# Reading a binder interface on a sporulation regulator homolog

The target is a Stage 0 sporulation protein A homolog from the Terrabacteria group of bacteria; the sequence used may be one domain of it. The binder is a 91-residue minibinder.

Target sequence: MRILLVEDELRMAQALCELLRQEKDEVDHFADGLEGLEAIETGIYDVVILDVMLPHMNGFEIVKRARQKGIHTPVLMLTAKGEVDDKVMGLDCGADDYLTKPFATKELLARIRALTRRQTGDIDGLLHFGDITLNTHTLTLSCNENSVKLSEKEFHILEYLIANQGQILTREQLALKIWGYDSEAEYNNVEVYISFTRRKLRFVNAKTEIKAIRGIGYELRDENV

Starting binder sequence: MEKYIEKFYKYDLTDEEAKELFKKAAASLQKSKADDDELRDFMAEMALAFIEKFGFSRETIRELFLKNLNLSEEQLEDFDNQLDVLYAYRQ

Folding the sequences together gives this model.
Amino acid sequence: MRILLVEDELRMAQALCELLRQEKDEVDHFADGLEGLEAIETGIYDVVILDVMLPHMNGFEIVKRARQKGIHTPVLMLTAKGEVDDKVMGLDCGADDYLTKPFATKELLARIRALTRRQTGDIDGLLHFGDITLNTHTLTLSCNENSVKLSEKEFHILEYLIANQGQILTREQLALKIWGYDSEAEYNNVEVYISFTRRKLRFVNAKTEIKAIRGIGYELRDENV
Amino acid sequence: MEKYIEKFYKYDLTDEEAKELFKKAAASLQKSKADDDELRDFMAEMALAFIEKFGFSRETIRELFLKNLNLSEEQLEDFDNQLDVLYAYRQ
């Protein structure tokens, strides 16, 4: 995978490049907003990691100009607190996700994988939880000898729950994962897609369940807890 | 609540037995003073079960739910939207 990193803080940039190259990715780094924009406009990148505060052109303006030129490469914005509160992140400039500094490197990698559908640490494209296996290349749910094809929304729900195992995901978090910021009217449908996903778990005879936690959200549970 | 849903799938129920089980589950949900999110989750899951296992029409499901749940106007609009999606994408 080819990644563009635009970050003017050189120690952070070097650490991020080393991290991403350990994941077997090709990484190009620029410390300047104008050079970052020129790089984005080549269209060769699978994902862009883009700081907001950059010399010569800020990250929001970079994304806005790229989108105006028809470049739709996924963009992860790196933001500081306060900048997020006063700006409508992603909706006004066209960014796909954001991450507030300071952040854990695992959180950065998880957001990159979500934007590119790249699997966390598994070369064969398999995610495991309890008695289920999720094939991220074929969108296939398996349990023992049974398997079923998932819709993209069902796949994203299970992928998101597996990636956050041991955590309860709120209704809003799931809605943002499935529809993003642009389709707020579809947020009333979270429960319907959860029910479709539960149907697929029943079809493969999984003991793993999606449990609704009263007043909070949903989590993936292994029946053998 | 999960025990009611489990019985719905585990046993070979007649249409009338399924409606009676739903009535009991709905009563239990109301007694526990479930919040809106819990109600939406229950309604979506049970509606899918009636479509999938029993082939109930949209109208039959809607009438069954209205009869056994005290839904506000807003909750009813939410449920009608859920039914629209369930019937559009029930495969």
């Amino acid at each position: 995978m080819r990644i563009l990193l635009v970050e003017d803080e050189l120690r952070m940039a070097q650490a991020l490049c080393e991290l991403l190259r350990q994941e077997k990715d090709e990484v190009d780094h620029f410390a300047d907003g104008l050079e970052g924009l020129e790089a984005i406009e080549t269209g060769i990148y699978d994902v862009v990691i883009l700081d907001v505060m950059l010399p010569h052109m800020n990250g929001f303006e970079i994304v806005k100009r790229a989108r105006q030129k028809g470049i739709h490469t996924p963009v992860l914005m790196l933001t500081a607190k306060g900048e997020v509160d006063d700006k409508v992140m992603g909706l006004d400039c066209g960014a796909d996700d954001y991450l507030t500094k300071p952040f854990a490197t695992k959180e950065l990698l998880a957001r990159i994988r979500a934007l590119t559908r790249r699997q966390t640490g598994d070369i064969d494209g398999l995610l495991h939880f309890g008695d289920i296996t999720l094939n991220t290349h074929t969108l296939t749910l398996s349990c023992n000898e049974n398997s079923v094809k998932l819709s993209e929304k069902e796949f994203h729900i299970l992928e998101y729950l597996i990636a956050n195992q041991g955590q309860i995901l709120t209704r809003e978090q799931l809605a943002l994962k499935i529809w993003g910021y642009d389709s707020e009217a579809e947020y009333n449908n979270v429960e319907v897609y959860i029910s479709f996903t539960r149907r697929k778990l029943r079809f493969v005879n999984a003991k793993t369940e999606i449990k609704a936690i009263r007043g909070i959200g949903y989590e993936l549970r292994d029946e053998n807890v | 609540m999960e025990k009611y849903i489990e019985k719905f799938y585990k046993y070979d129920l007649t249409d009338e037995e399924a409606k009676e089980l739903f009535k009991k589950a709905a009563a239990s949900l109301q007694k526990s003073k479930a919040d809106d999110d819990e109600l939406r989750d229950f309604m979506a899951e049970m509606a899918l079960a009636f479509i999938e296992k029993f082939g109930f029409s949209r109208e039959t499901i809607r009438e069954l739910f209205l009869k056994n749940l005290n839904l506000s106007e807003e909750q009813l609009e939410d449920f009608d939207n859920q039914l629209d999606v369930l019937y559009a994408y029930r495969q």

The site centers on a target helix running from about Asn188 to Arg202. Beside it lies a strand-and-loop surface from Glu209 to Tyr218, and Glu154 and Arg171 sit at the edge. Arginines give much of this surface a positive charge, Glu191 adds a negative spot, and Val192 and Phe196 offer greasy contact. The binder meets it mainly with its helices 1, 3 and 5.

Structures and binding outcomes alike are computed here; none has been measured. Each trial is compared with the current lead, which at first is the starting design.

## Trial 1: p.Glu52Asp

Glu52, on binder helix 3, rests against the target's Arg199 without a salt bridge. What happens when the acid is kept but shortened?

The modelled interface improves, and Asp52 joins the current lead. It now forms a salt bridge with the target's Arg199. The likely reason is charge pairing, which the longer side chain was not making in the model.

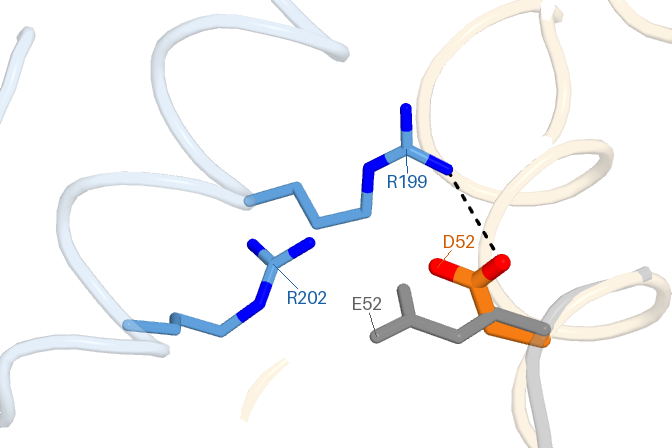
p.Glu52Asp in close-up, old side chain gray and new one orange, with the target's Arg199 and Arg202 in blue. The close-ups each come from a single predicted structure, whose polar contacts are dashed; the text counts only contacts that most of the models share.

## Trial 2: p.Glu45Asp with p.Leu86Ile

Glu45 on helix 3 bridges to the target's Arg198 and Arg202 and hydrogen-bonds to Ser195. Leu86 on helix 5 lies against Val192 and Phe196. Can both take a close relative?

Predicted affinity is essentially unchanged, so the lead stays as it was. Asp45 keeps Arg198 and Ser195 but loses Arg202, while Ile86 keeps both greasy contacts. Binder Tyr9 also loses its hydrogen bond to Arg202. Perhaps enough charge pairing and greasy contact survive to hold the level.

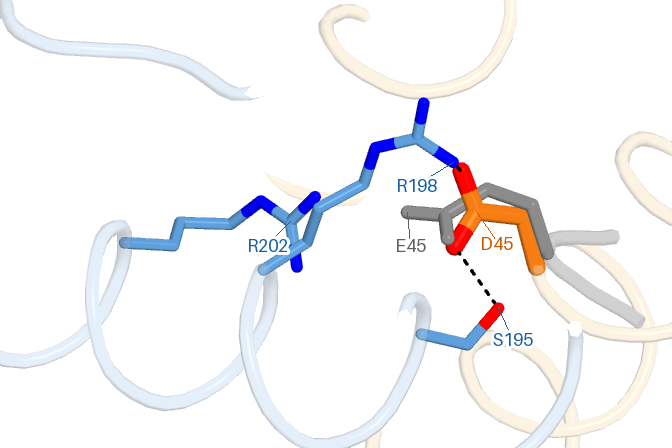
p.Glu45Asp beside the target's Ser195, Arg198 and Arg202.

## Trial 3: p.Glu2Met with p.Arg90Asp

Glu2, on helix 1, bridges to the target's Lys211 but sits near the like-charged Glu209. Arg90, at the end of helix 5, only grazes Arg199. Does removing one charge and reversing the other matter?

Neither gain nor loss is predicted, and the swaps are not kept. Met2 gives up the Lys211 bridge and Asp90 still only grazes Arg199, while binder Tyr89 gains hydrogen bonds to the target's Ser151 and Glu154. Gains and losses may offset each other, though the pair cannot be separated.

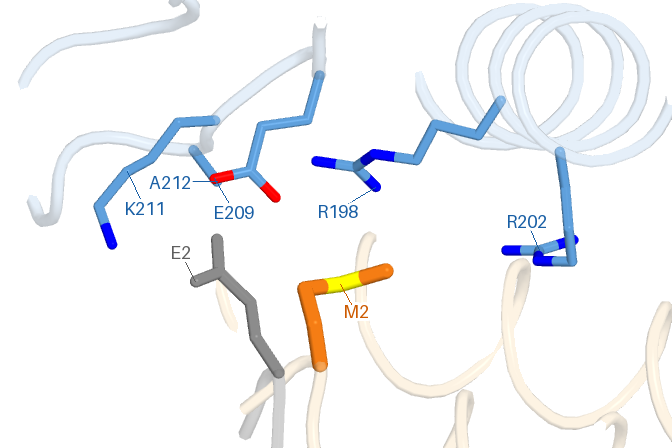
p.Glu2Met near the target's Arg198, Arg202, Glu209, Lys211 and Ala212.

## Trial 4: p.Asp35Val with p.Leu48Tyr

Asp35, in the loop before helix 3, lightly meets the target's Gly215. Leu48 on helix 3 lies against Ser195, Phe196 and Arg199. Would a greasy loop residue and a larger aromatic one serve better?

Predicted affinity decreases, and both swaps are dropped. Val35 now rests on Arg214, and Tyr48 touches the same three residues Leu48 did. Tyr9 loses its hydrogen bond to Arg202, but that also happened in trial 2 without harm. The contacts leave the decline unexplained.

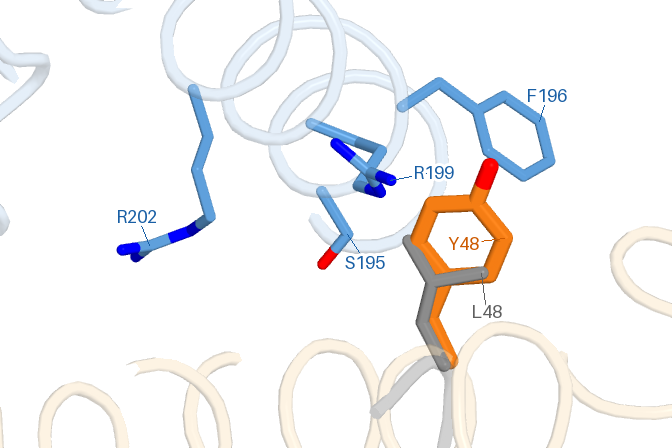
p.Leu48Tyr beside the target's Ser195, Phe196, Arg199 and Arg202.

## Trial 5: p.Ile5Val

Ile5 on helix 1 has no lasting contact with the target. Does trimming it slightly change anything?

The prediction barely moves, and Ile5 stays. Val5 makes only a glancing approach to the target's Arg202. A small change between two greasy side chains, away from the main contacts, would be expected to do little.

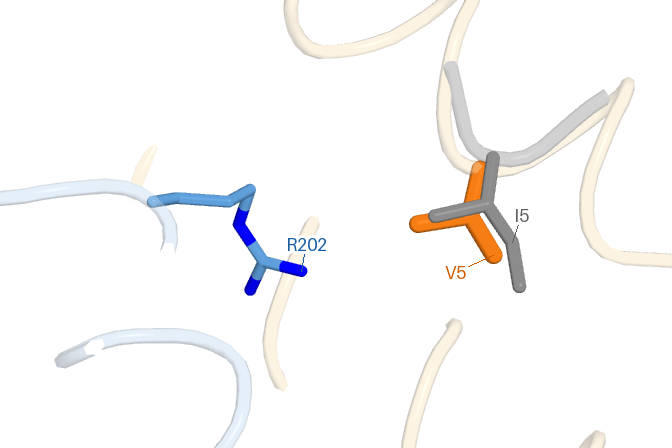
p.Ile5Val near the target's Arg202.

## Trial 6: p.Glu38Arg

Glu38 on helix 3 lies along the target's Arg214 and forms a salt bridge with it. What if its charge is reversed?

The design is predicted to bind more weakly, so Glu38 remains. Arg38 loses Arg214 altogether and only brushes Ala212. As this is the only swap, the decline belongs to it; a positive side chain probably repels Arg214 where a negative one attracted it.

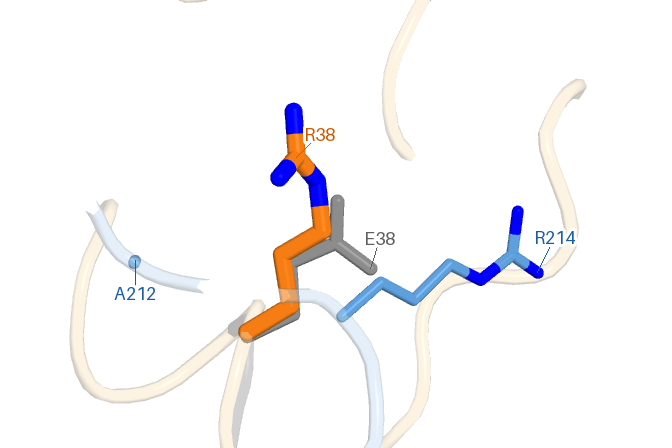
p.Glu38Arg beside the target's Ala212 and Arg214.

## Trial 7: p.Arg40Tyr with p.Asp41Glu

Both residues are on helix 3. Arg40 bridges to the target's Glu191, though it also lies near Arg171. Asp41 bridges to Arg198 and hydrogen-bonds to Tyr218. Can an aromatic ring replace the first, and a longer acid the second?

The modelled interface deteriorates, and the lead is unchanged. Tyr40 still touches Glu191 but cannot pair with its charge. Glu41 keeps Arg198 but loses Tyr218, and binder Glu45 loses its bridge to Arg202. Lost polar pairing is a plausible cause, with the blame unassigned between the two.

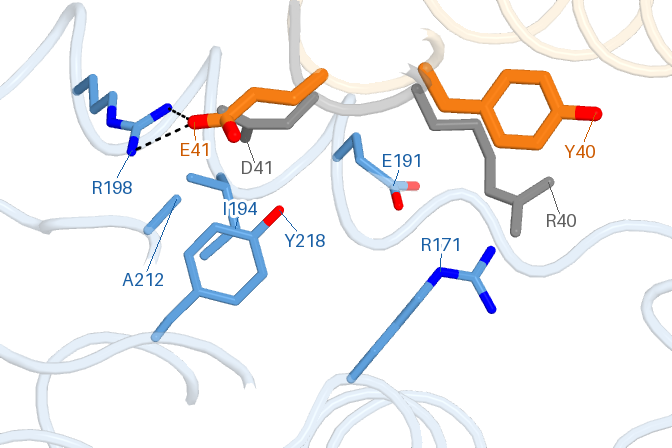
p.Arg40Tyr and p.Asp41Glu among the target's Arg171, Glu191, Ile194, Arg198, Ala212 and Tyr218.

## Trial 8: p.Glu2Asp with p.Leu86Ala

Glu2 bridges to the target's Lys211, and Leu86 fills space against Val192 and Phe196. What follows from shortening both?

Predicted affinity falls sharply, and neither swap is kept. Asp2 retains the Lys211 bridge, whereas Ala86 hardly reaches Val192 or Phe196. The lost greasy contact is the likelier cause, since trial 3 removed the Lys211 bridge without a predicted penalty, but the swaps were not tested apart.

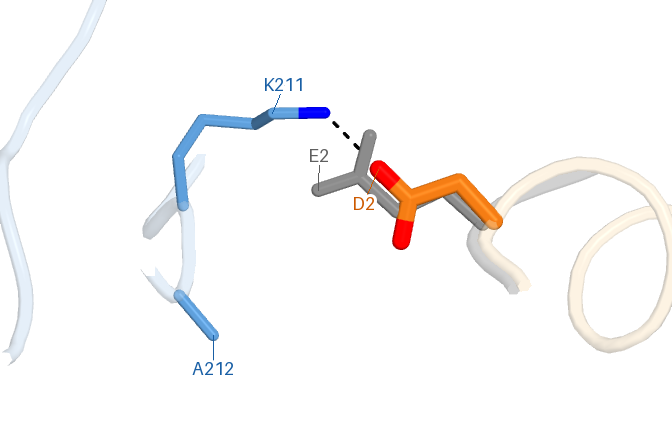
p.Glu2Asp beside the target's Lys211 and Ala212.

## Trial 9: p.Asp41Ala with p.Ala44Val

Asp41 bridges to the target's Arg198 and hydrogen-bonds to Tyr218. One helical turn on, Ala44 sits close against Glu191 and Val192. Does trading polarity for greasy surface pay?

The pair is predicted to impair binding, so the lead stands. Ala41 loses both polar contacts, while Val44 touches the same residues as Ala44. Losing a charged partner for Arg198 is a reasonable explanation, though Val44 may contribute.

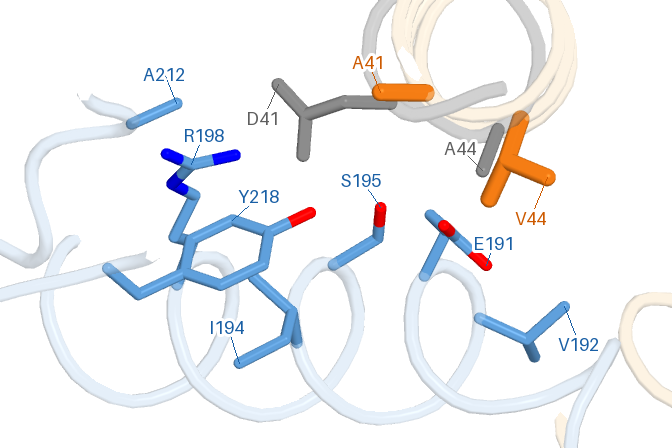
p.Asp41Ala and p.Ala44Val among the target's Glu191, Val192, Ile194, Ser195, Arg198, Ala212 and Tyr218.

## Trial 10: p.Ala44Tyr with p.Leu86Ile

Ala44 nestles against the target's Glu191 and Val192, and Leu86 against Val192 and Phe196. Is there room for a large ring at position 44 beside a reshaped residue 86?

Binding is predicted to be far weaker, and the lead is retained. The model no longer places the binder reliably, so no new contacts can be read. Tyr44 may be too bulky for this close spot; Ile86 did no visible harm in trial 2, alongside a different swap.

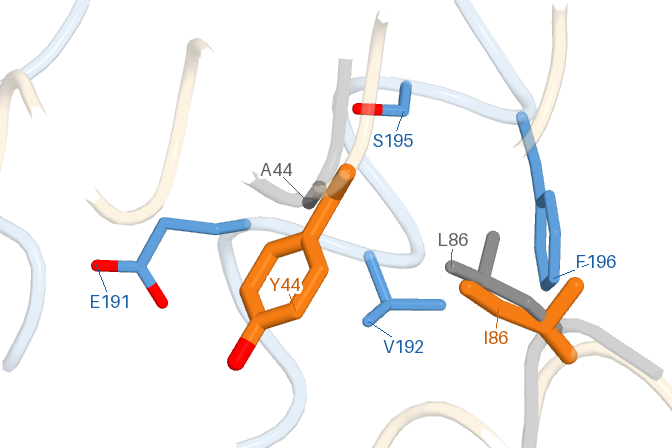
p.Ala44Tyr and p.Leu86Ile beside the target's Glu191, Val192, Ser195 and Phe196.

## Trial 11: p.Asp35Glu with p.Arg90Lys

Asp35 lightly meets the target's Gly215, and Arg90 grazes Arg199. Both swaps preserve charge. Does a longer acid in the loop help?

The predicted strength holds level, so nothing is carried forward. Glu35 reaches Arg214 and forms a salt bridge, while Lys90 has no stable target contact. Why the added bridge brings no benefit is not clear from the contacts.

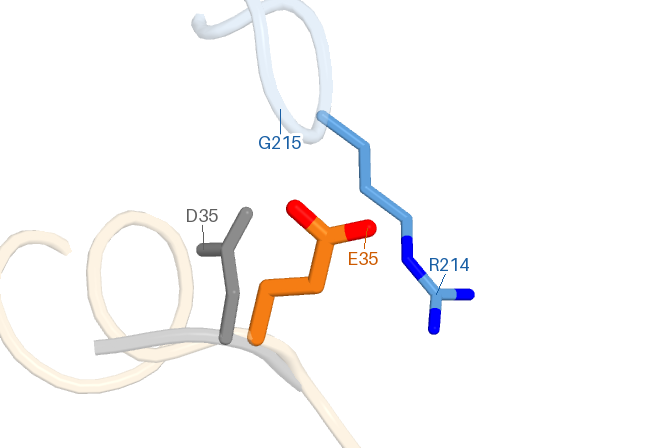
p.Asp35Glu beside the target's Arg214 and Gly215.

## Trial 12: p.Asp78Asn with p.Asn81Arg

On helix 5, Asp78 skims the target's Asn188 and Asn81 hydrogen-bonds to Asn189. How much does that hydrogen bond matter?

Little, it seems: the pair leaves predicted affinity where it was, and is not adopted. Asn78 behaves like Asp78, and Arg81 merely skims Asn188 and Asn189. The lost hydrogen bond may be weak or compensated; the contacts cannot tell which.

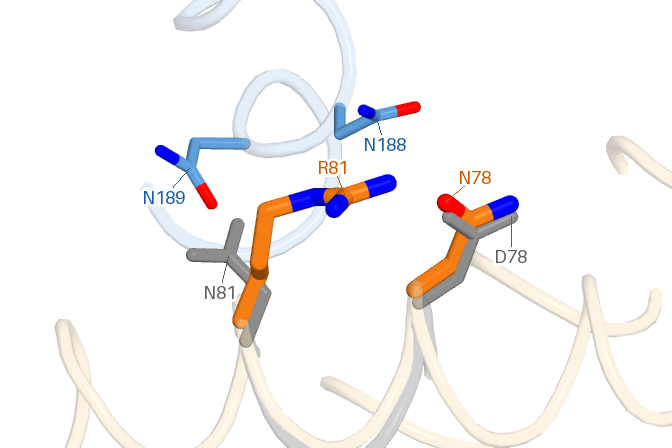
p.Asp78Asn and p.Asn81Arg near the target's Asn188 and Asn189.

## Trial 13: p.Asp37Met with p.Glu77Ala

Asp37 on helix 3 sits near the target's Glu191, acid facing acid. Glu77 on helix 5 makes no lasting target contact. What if both negative charges go?

Predicted affinity rises, and Met37 and Ala77 enter the current lead. Met37 lies against the target's Ala212, Gly217 and Tyr218, while Ala77 still touches nothing. Relief from like charge plus new greasy contact at position 37 is the probable reason, although Ala77 was not tested alone.

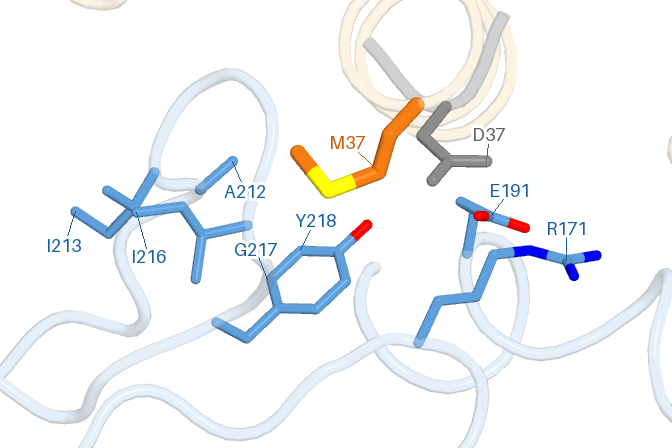
p.Asp37Met among the target's Arg171, Glu191, Ala212, Ile213, Ile216, Gly217 and Tyr218.

## Trial 14: p.Tyr9Arg with p.Asp52Tyr

Tyr9 on helix 1 hydrogen-bonds to the target's Arg202 and lies along it. Asp52 holds its salt bridge with Arg199. What if the first becomes positive and the second aromatic?

The pair is predicted to bind much more weakly, and the lead keeps Tyr9 and Asp52. Arg9 places like charge beside Arg202, and Tyr52 touches Arg199 without a salt bridge. Poor charge matching probably explains the drop, with the shares unknown.

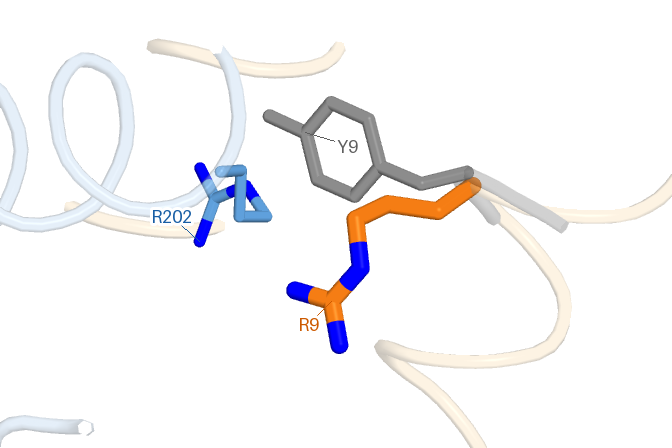
p.Tyr9Arg beside the target's Arg202.

## Trial 15: p.Arg40Gln with p.Leu48Phe

Arg40 rests on the target's Glu191, near Arg171, and Leu48 covers Ser195, Phe196 and Arg199. Are a neutral side chain and a ring acceptable here?

The prediction worsens, and both swaps are set aside. Gln40 still touches Glu191, Phe48 meets the same residues as Leu48, and contacts even appear elsewhere. Losing the positive charge opposite Glu191 could matter, but the contacts do not settle it.

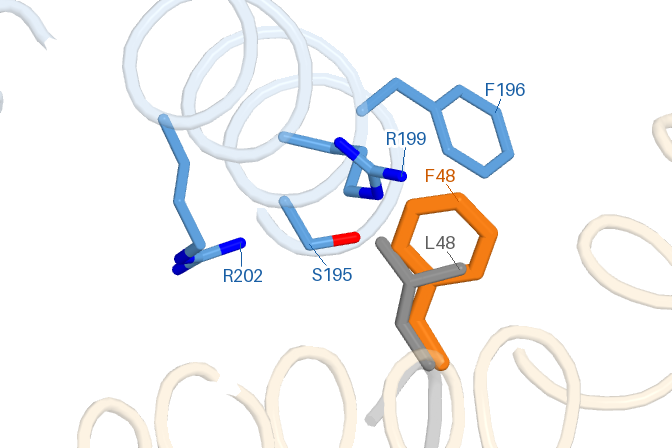
p.Leu48Phe beside the target's Ser195, Phe196, Arg199 and Arg202.

## Trial 16: p.Glu45Val with p.Gln82Asn

Glu45 bridges to the target's Arg198 and Arg202, and Gln82 on helix 5 lies against Val192. Can position 45 do without its charge?

Predicted affinity drops steeply, so the lead is untouched. Val45 keeps only a backbone hydrogen bond to Ser195, while Asn82 still touches Val192. Binder Glu2 also loses Lys211. The missing acid opposite two arginines is the likeliest cause, though not an isolated one.

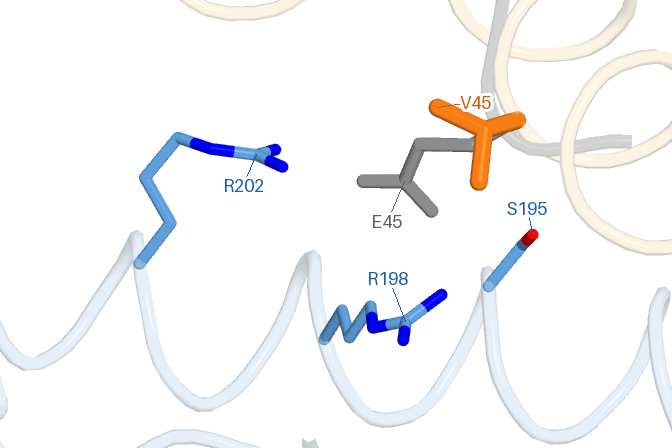
p.Glu45Val beside the target's Ser195, Arg198 and Arg202.

## Trial 17: p.Ala34Pro with p.Arg90Leu

Ala34, in the loop before helix 3, skims the target's Arg214; Arg90 grazes Arg199. Can such peripheral positions matter?

The pair is predicted to improve binding, and Pro34 and Leu90 join the lead. Yet Pro34 has no lasting target contact and Leu90 only grazes Arg199. Elsewhere, Tyr89 gains a hydrogen bond to the target's Glu154 and Val85 reaches Phe196, while Glu2 loses touch with Lys211 and Leu48 with Phe196. These mixed shifts do not explain the gain.

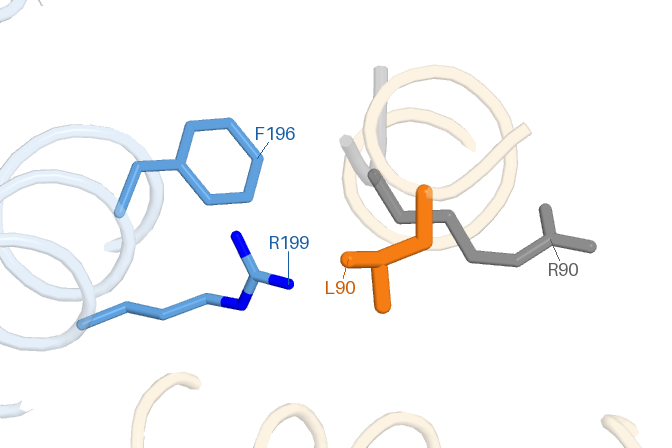
p.Arg90Leu near the target's Phe196 and Arg199.

## Trial 18: p.Gln82Lys

Gln82 lies against the target's Val192. Does a positive side chain do more here?

No meaningful change is predicted, and Gln82 stays. Lys82 keeps Val192 and its side chain hydrogen-bonds to the backbone of Asn188, but binder Asn81 loses its hydrogen bond to Asn189. One polar contact may simply replace another.

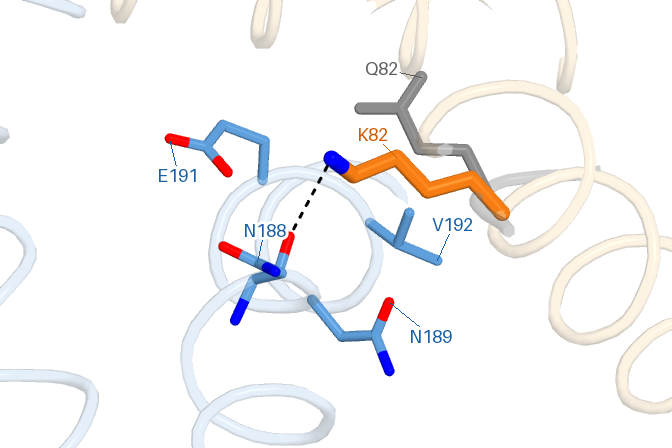
p.Gln82Lys among the target's Asn188, Asn189, Glu191 and Val192.

## The best design, and what this target wants

The overall best is the lead from trial 17, carrying p.Ala34Pro, p.Asp37Met, p.Glu52Asp, p.Glu77Ala and p.Arg90Leu. It is predicted to bind far more tightly than the starting design, with a confidently modelled interface.

Final binder sequence: MEKYIEKFYKYDLTDEEAKELFKKAAASLQKSKPDDMELRDFMAEMALAFIDKFGFSRETIRELFLKNLNLSEEQLADFDNQLDVLYAYLQ

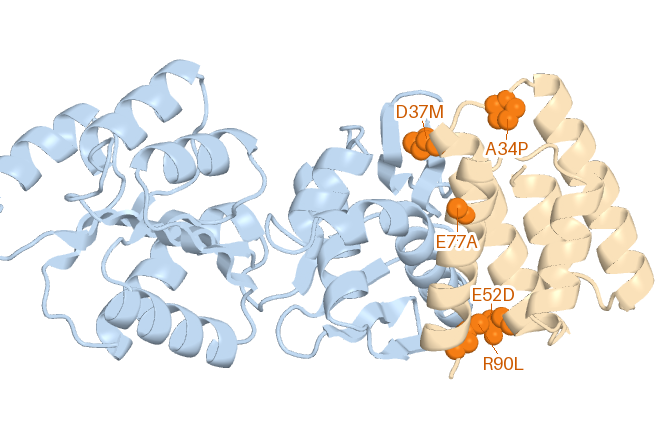
The whole final complex, target pale blue and binder pale orange, with side chains that differ from the start shown as orange spheres.

The predictions favor a binder whose helix 3 sets acids against the target's arginines. The clearest evidence comes from swaps tested alone: Glu38 suits Arg214 and should not become positive, and Asp52 suits Arg199 better than Glu does. Acids at 41 and 45 also look valuable opposite Arg198, with 45 reaching Arg202 too. At 41, Asp seems preferable to Glu or Ala, though every test there included a second swap. Arg40 faces Glu191, and both neutral replacements came with losses, again in pairs.

Greasy contact matters where the target offers it. Position 86 wants a side chain with the bulk of Leu or perhaps Ile against Val192 and Phe196; Ala is risky. Leu48 looks better left alone than made aromatic, and Ala44 better left small. Met37 appears to suit the surface around Gly217, where an acid would sit near Glu191. Tyr9 fits Arg202, where a positive side chain is a poor prospect.

Other positions look forgiving: 5 and 82 tolerated conservative or polar swaps alone, and 2, 78 and 81 tolerated them in pairs. The benefit of Pro34 with Leu90 remains unexplained, so it is better treated as an observation than a rule. Above all, avoid placing positive charge against the arginines or removing the acids that answer them.